Designing a minibinder for a DUF488 domain-containing protein

This site on a DUF488 domain-containing protein mixes acidic side chains and exposed backbone with nonpolar patches of leucine, proline and phenylalanine. The chemical problem is to cover the nonpolar surface while leaving each polar group with a partner or with access to water.

Target sequence: MDRDVLYTASFYHPEHWQGTVYRISRAHPRGQTTRWEVQPFLYPSRRLLAEYREGGLDFAALTERYREELQTNYDWEADFQDWLGSLKPDEDFTLLCFEPEGEPCHRRVAAAWLLETKPELGLGQMR

Starting binder, 84 residues: NLLSEAERRELIREIRAEVYRNVFKLQPDGSFTIDVDELEKIFAGDIDDEIKEYILKWAIKKAKNAGVPESDIKELEKLLEELR

Nothing here has been assayed: all structures and effects on binding are a model's predictions.

In the starting complex, the binder's first helix lays Arg13, Ala17, Tyr20 and Arg21 against the target stretch from Leu115 to Glu120. Binder strand residues Leu26 and Phe32 cover nonpolar surface, while Trp58, Lys61, Lys62 and Asn65 in the third helix meet the two ends of the target chain. Each trial mutates the best design so far, called the reference, and is compared with it.

Trial 1. Consider Arg13Lys. Does it raise, lower or preserve predicted binding? Prediction: It preserves it. In the first helix, binder Arg13 rests against target Pro119 and forms a salt bridge with target Glu120. The shorter lysine keeps the charge but makes no lasting contact, which suggests that these interactions contribute little. The starting design remains the reference.

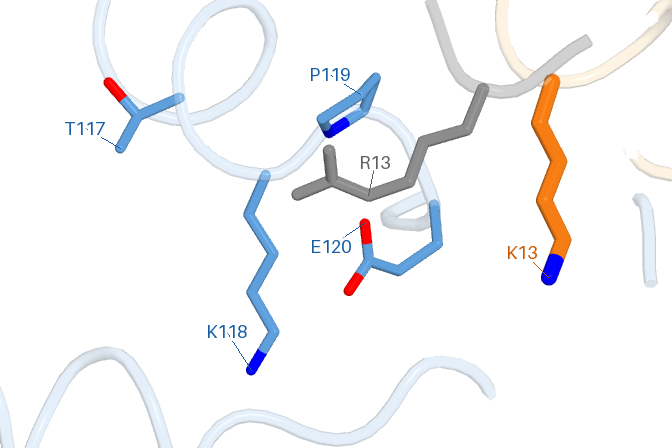
Arg13Lys near target Pro119 and Glu120, with the old side chain in gray, the new one in orange and target residues in blue. Only one of the repeated predictions is pictured each time, with dashes for its possible hydrogen bonds; the text counts only contacts that most of the models share.

Trial 2. Does Leu26Thr/Asp29Phe lose or gain affinity relative to the reference? Prediction: It loses affinity. Binder Leu26, in the first strand, lies against target Phe59 and Val109, while loop residue Asp29 grazes target Pro104. The variant cannot be placed reliably on the target. A smaller, more polar threonine plausibly suits that nonpolar patch less well, but either mutation could be responsible. Neither is kept.

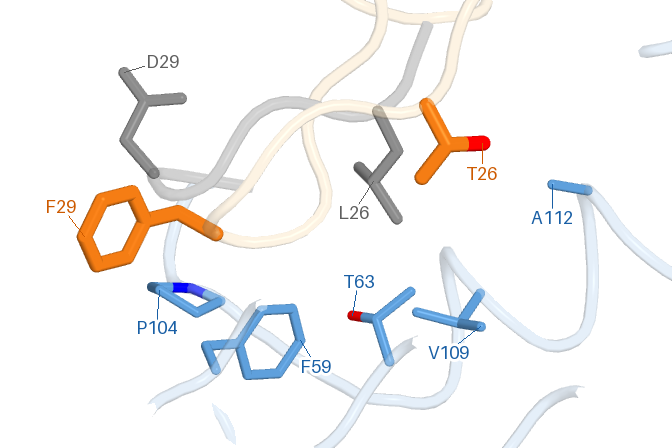
Leu26Thr/Asp29Phe with target Phe59, Pro104 and Val109.

Trial 3. Is Arg9Lys/Gln27Asn a stronger binder? Prediction: No, it should bind about as well. Binder position 9, in the first helix, has no persistent target contact as arginine or lysine. At position 27, in the first strand, both amides only brush target Phe59. Conservative changes at the margin appear to be tolerated, and the reference stands.

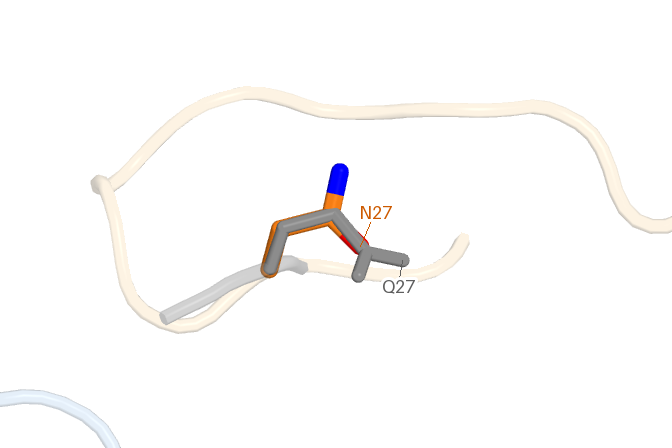
Gln27Asn, with no target residue close enough to draw.

Trial 4. Can Arg16Glu/Ala17Gln be made without losing binding? Prediction: No, binding likely drops sharply. In the first helix, binder Arg16 lightly touches target Asp2, Pro119 and Glu120, and binder Ala17 sits against that same proline. No dependable bound arrangement emerges for the variant. Glutamate may be repelled by the nearby acids, and glutamine may crowd the proline, but the two effects are not separated. Both mutations are dropped.

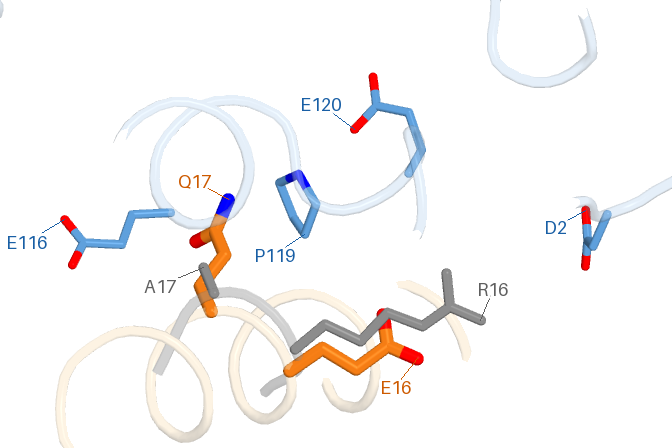
Arg16Glu/Ala17Gln with target Asp2, Glu116, Pro119 and Glu120.

Trial 5. Does Tyr20Phe/Pro28Ile retain, exceed or fall short of the reference's binding? Prediction: It falls far short. Binder Tyr20, in the first helix, nestles among target Leu115, Glu116 and Pro119, while loop residue Pro28 skims target Phe59 and Ala60. The variant's position on the target is uncertain. Losing the tyrosine hydroxyl could matter, as could losing proline's restraint on the loop. The reference is unchanged.

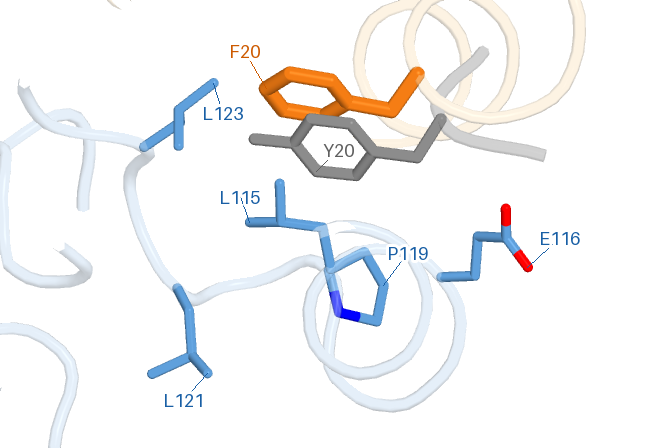
Tyr20Phe with target Leu115, Glu116 and Pro119.

Trial 6. Consider Asn65Ser. Does it raise, lower or preserve predicted binding? Prediction: It lowers it greatly. From the third helix, binder Asn65 hydrogen-bonds to target Asp4 and the backbone of target Leu123, lies against target Gly124, and shares a backbone-to-backbone hydrogen bond with target Met126. With serine, no convincing complex is found. This single mutation shows that the side chain matters, probably because a short hydroxyl cannot bridge the partners that the amide reaches. Asn65 stays.

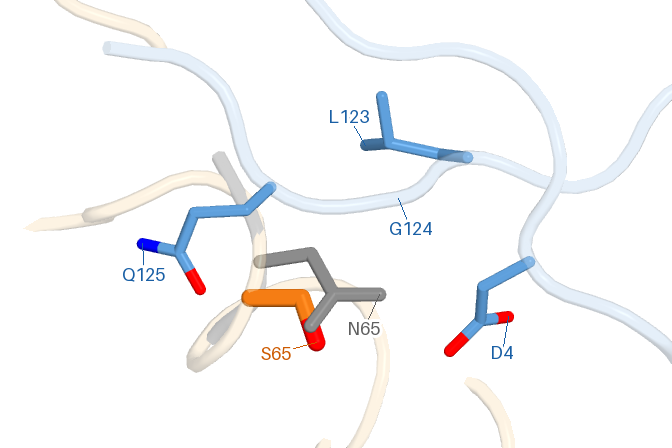
Asn65Ser with target Asp4, Leu123, Gly124 and Gln125.

Trial 7. Does Lys62Asn/Asn65Asp lose or gain affinity relative to the reference? Prediction: It loses affinity. Binder Lys62, also in the third helix, forms salt bridges with target Asp2 and Asp4, leans on target Gly122 and Leu123, and hydrogen-bonds to the latter's backbone. The variant's contacts cannot be assigned with confidence. Aspartate at binder position 65 lacks the amide's hydrogen-bond donor and would bring negative charge toward target Asp4, a plausible cause, although the share due to Lys62Asn is unknown. Neither is kept.

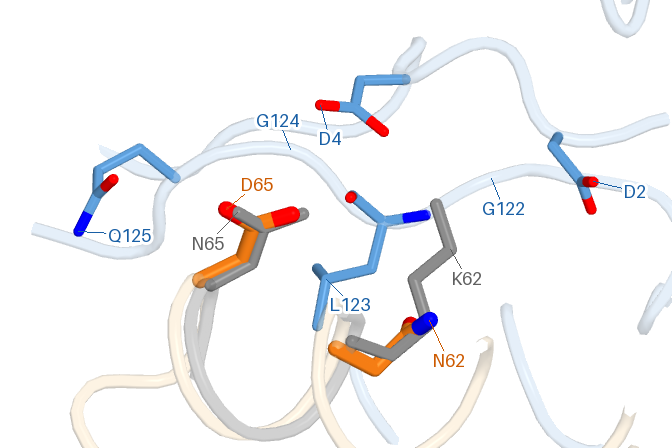
Lys62Asn/Asn65Asp with target Asp2, Asp4 and Gly122 through Gln125.

Trial 8. Is Tyr20His/Asn65Thr a stronger binder? Prediction: No, it is expected to be much weaker. The variant has no trustworthy placement, so any explanation rests on the old contacts. Histidine offers target Leu115 and Pro119 a smaller, more polar ring, and threonine probably cannot reproduce the amide's bonds to target Asp4 and Leu123. Trial 6 suggests that the second change could suffice, but it is not isolated here. The reference stands.

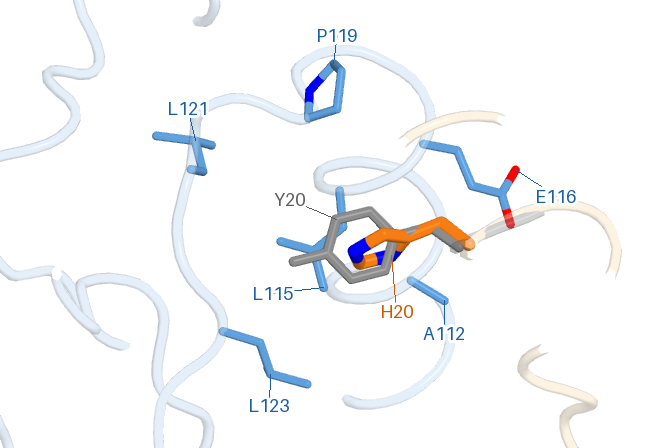
Tyr20His, laid onto the earlier design's pose, with target Leu115, Glu116 and Pro119.

Trial 9. Can Arg16Pro/Lys62Ile be made without losing binding? Prediction: Yes, binding should improve greatly. Binder Pro16 only grazes target Pro119, where arginine's contacts were already light. Binder Ile62 gives up lysine's salt bridges and hydrogen bond and sits against target Leu123. Elsewhere, binder Phe24 now meets target Leu123, binder Phe32 meets target Arg108, and binder Lys61 hydrogen-bonds to the backbone of target Asp2. Nonpolar packing around the leucine may be worth more than the lost charge pairs, though this trial alone cannot divide the credit. The double mutant becomes the reference.

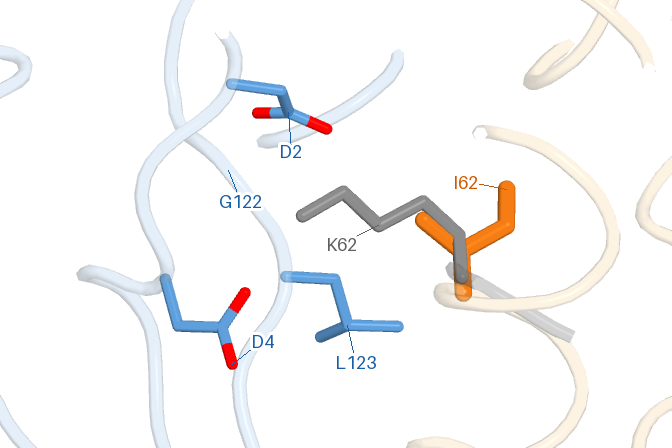
Lys62Ile with target Asp2, Asp4, Gly122 and Leu123.

Trial 10. Does Val19Ile retain, exceed or fall short of the reference's binding? Prediction: It retains it. Neither side chain at this position in the binder's first helix makes a lasting target contact, so the extra carbon seems to have nothing to engage. The mutation is not carried forward.

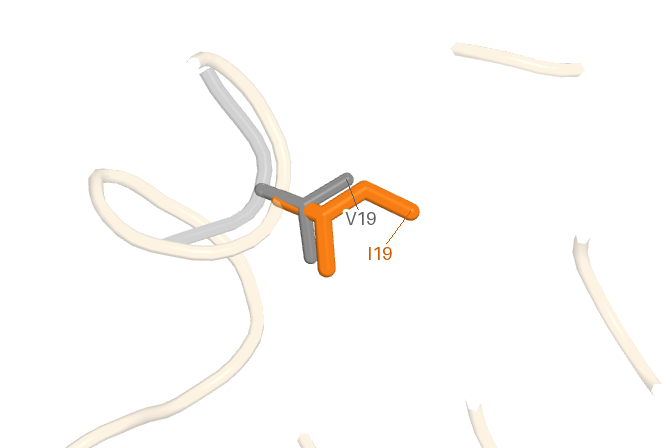
Val19Ile, with no target residue near enough to show.

Trial 11. Consider Thr33Ser. Does it raise, lower or preserve predicted binding? Prediction: It preserves it. Binder position 33, in the second strand, has no regular target partner before or after. Elsewhere, binder Arg21 gains packing against target Glu116 and a hydrogen bond to its backbone, while binder Pro28 loses its packing against target Ala60. These shifts bring no evident net benefit, and Thr33 stays.

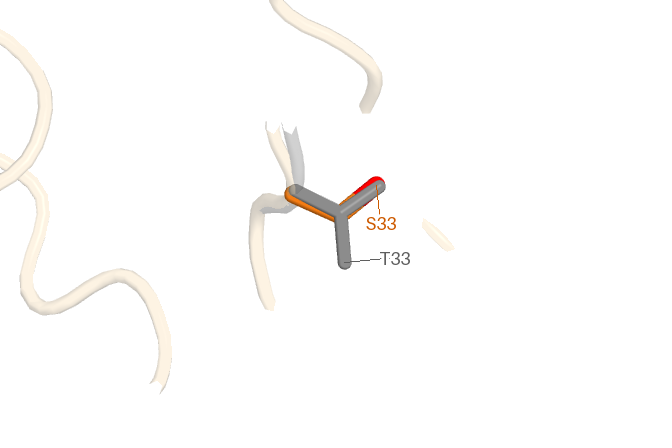
Thr33Ser, with no target residue within drawing distance.

Trial 12. Does Tyr20Met/Asn65Phe lose or gain affinity relative to the reference? Prediction: It loses a great deal of affinity. In the reference, binder Tyr20 still covers target Leu115, Glu116 and Pro119, and the hydrogen bonds of binder Asn65 now extend to target Gln125. The variant yields no reliable complex. Phenylalanine's bulky side chain cannot replace the amide's bonds, and flexible methionine lacks tyrosine's flat ring; either or both may explain the loss. Both are discarded.

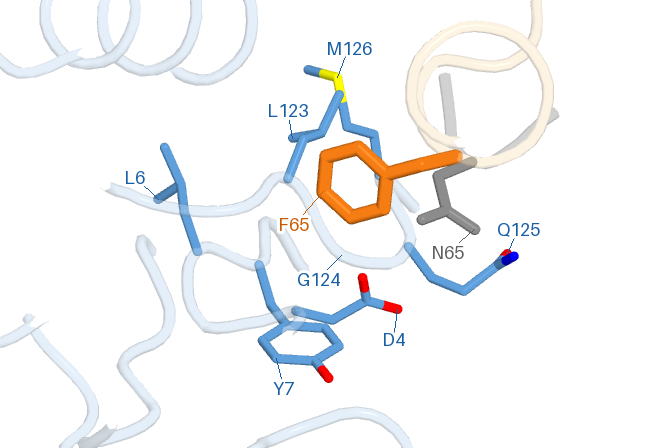
Asn65Phe, laid onto the earlier design's pose, with target Asp4 and Leu123 through Met126.

Trial 13. Is Phe24Leu/Gln27Phe a stronger binder? Prediction: No, it is expected to be far weaker. In the first strand, binder Phe24 presses against target Leu123, which leucine scarcely reaches. Binder Phe27 loses glutamine's faint contact with target Phe59, and binder Lys61 loses its bond to the backbone of target Asp2. Poorer coverage of target Leu123 is a reasonable explanation, although Gln27Phe may contribute. Neither is kept.

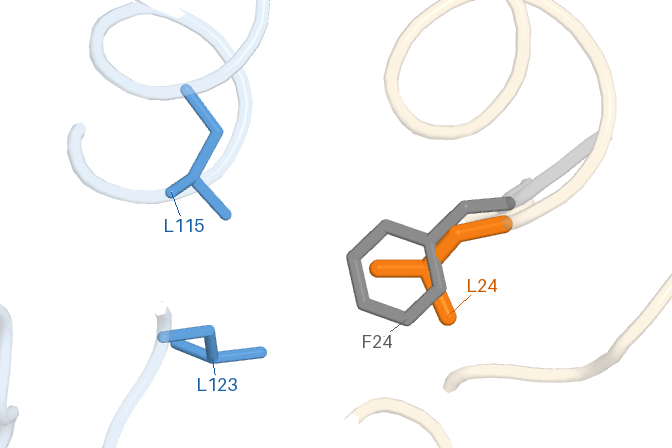
Phe24Leu with target Leu115 and Leu123.

Trial 14. Can Pro16Arg be made without losing binding? Prediction: Yes, binding should improve. Where proline only brushes target Pro119, the restored binder Arg16 lies against it, forms a salt bridge with target Asp2 and hydrogen-bonds to the backbones of target Pro119 and Leu121. Binder Arg13 regains its contacts with target Pro119 and Glu120, as does binder Leu26 with target Phe59. Arginine's reach probably helps, as may removing proline from a helix. This variant becomes the reference and differs from the start only by Lys62Ile, which therefore appears to account for the gain in trial 9.

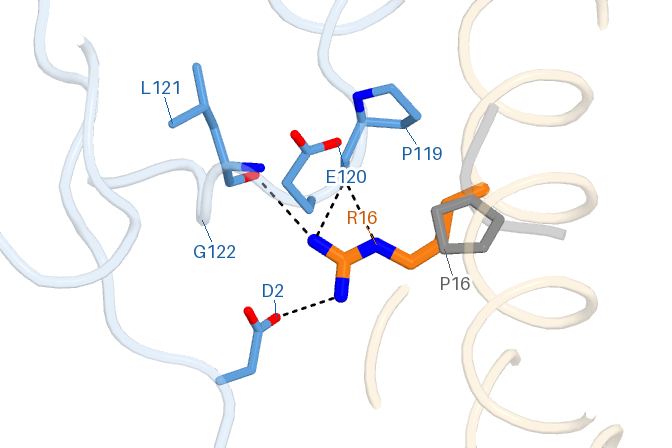
Pro16Arg with target Asp2, Pro119, Glu120 and Leu121.

Trial 15. Does Glu81Lys retain, exceed or fall short of the reference's binding? Prediction: It retains it. Binder position 81, in the fourth helix, makes no sustained target contact with either charge, which probably explains why the reversal matters so little. The reference is unchanged.

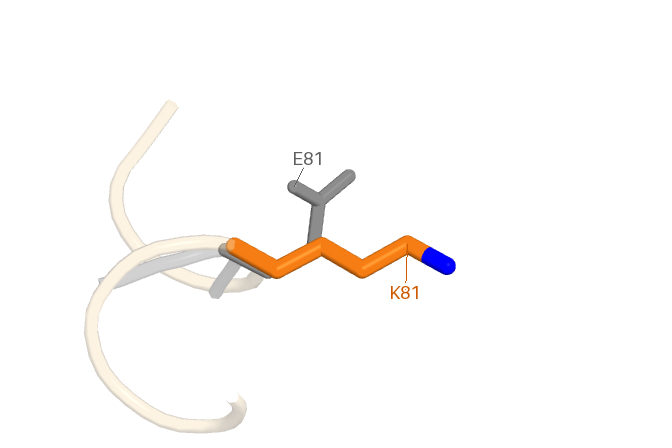
Glu81Lys, with no target residue close enough to appear.

Trial 16. Consider Arg13Lys/Glu75Lys. Does it raise, lower or preserve predicted binding? Prediction: It preserves it. Binder Lys13 rests against target Glu120 but lacks arginine's salt bridge to it and its packing against target Pro119. Binder position 75, in the fourth helix, has no stable target partner either way. As in trial 1, the salt bridge seems dispensable. Neither mutation is adopted.

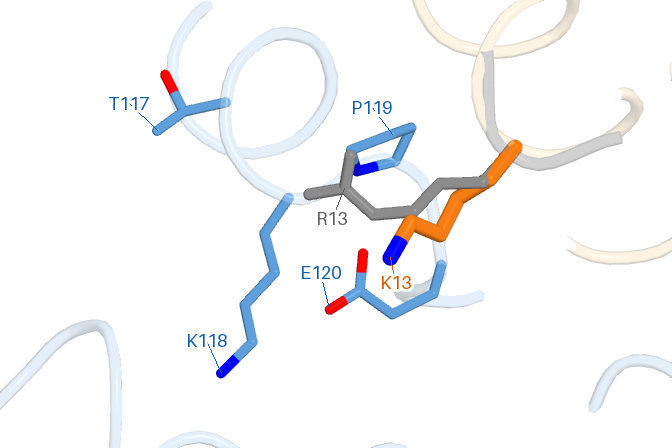
Arg13Lys with target Thr117, Lys118, Pro119 and Glu120.

Trial 17. Does Arg13Lys/Arg16Lys lose or gain affinity relative to the reference? Prediction: Neither gain nor loss. Binder Lys13 only skims target Pro119 and Glu120. Binder Lys16 keeps the salt bridge with target Asp2 but loses arginine's backbone hydrogen bonds and packing, suggesting that a flexible, positive side chain is enough here. The reference stands.

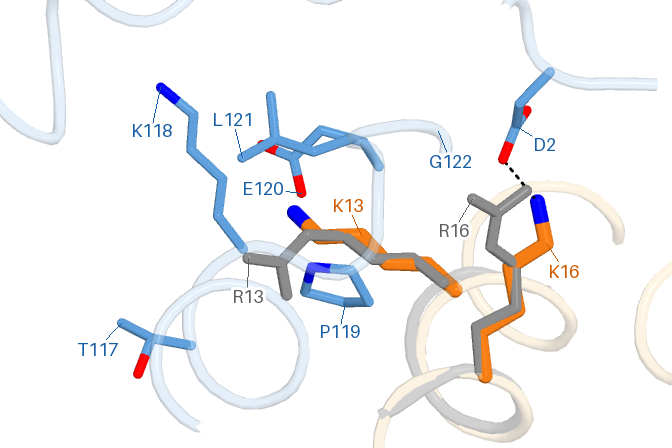
Arg13Lys/Arg16Lys with target Asp2, Pro119, Glu120 and Leu121.

The best design overall is that of trial 14. Its only net mutation is Lys62Ile, and it is predicted to bind far better than the start, with a confidently modelled interface.

Final sequence: NLLSEAERRELIREIRAEVYRNVFKLQPDGSFTIDVDELEKIFAGDIDDEIKEYILKWAIKIAKNAGVPESDIKELEKLLEELR

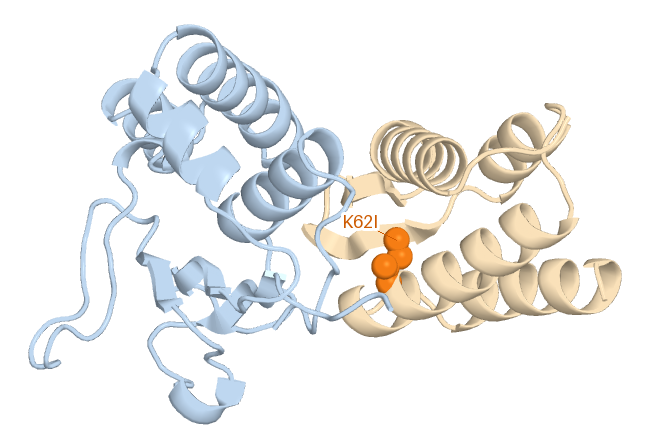
The whole final complex, with the target in pale blue, the binder in pale orange and the Lys62Ile side chain as orange spheres.

The predictions favor a binder that covers target Leu123 with nonpolar side chains while satisfying the polar groups beside it. That means isoleucine at binder position 62, despite the nearby acids, and asparagine at 65 to bond with target Asp4 and the neighboring backbone. Binder position 16 suits arginine or lysine facing target Asp2, whereas the salt bridge from binder Arg13 appears optional.

With less certainty, because the evidence comes from paired mutations, the predictions also favor keeping binder Phe24 against target Leu123, binder Tyr20 and the small Ala17 against target Pro119, and binder Leu26 against target Phe59 and Val109. They argue against replacing the amide at binder position 65 or putting proline at 16 and, more tentatively, against an acid at 16 or smaller side chains at 20, 24 and 26. The mutations tried away from the interface offer no predicted gain.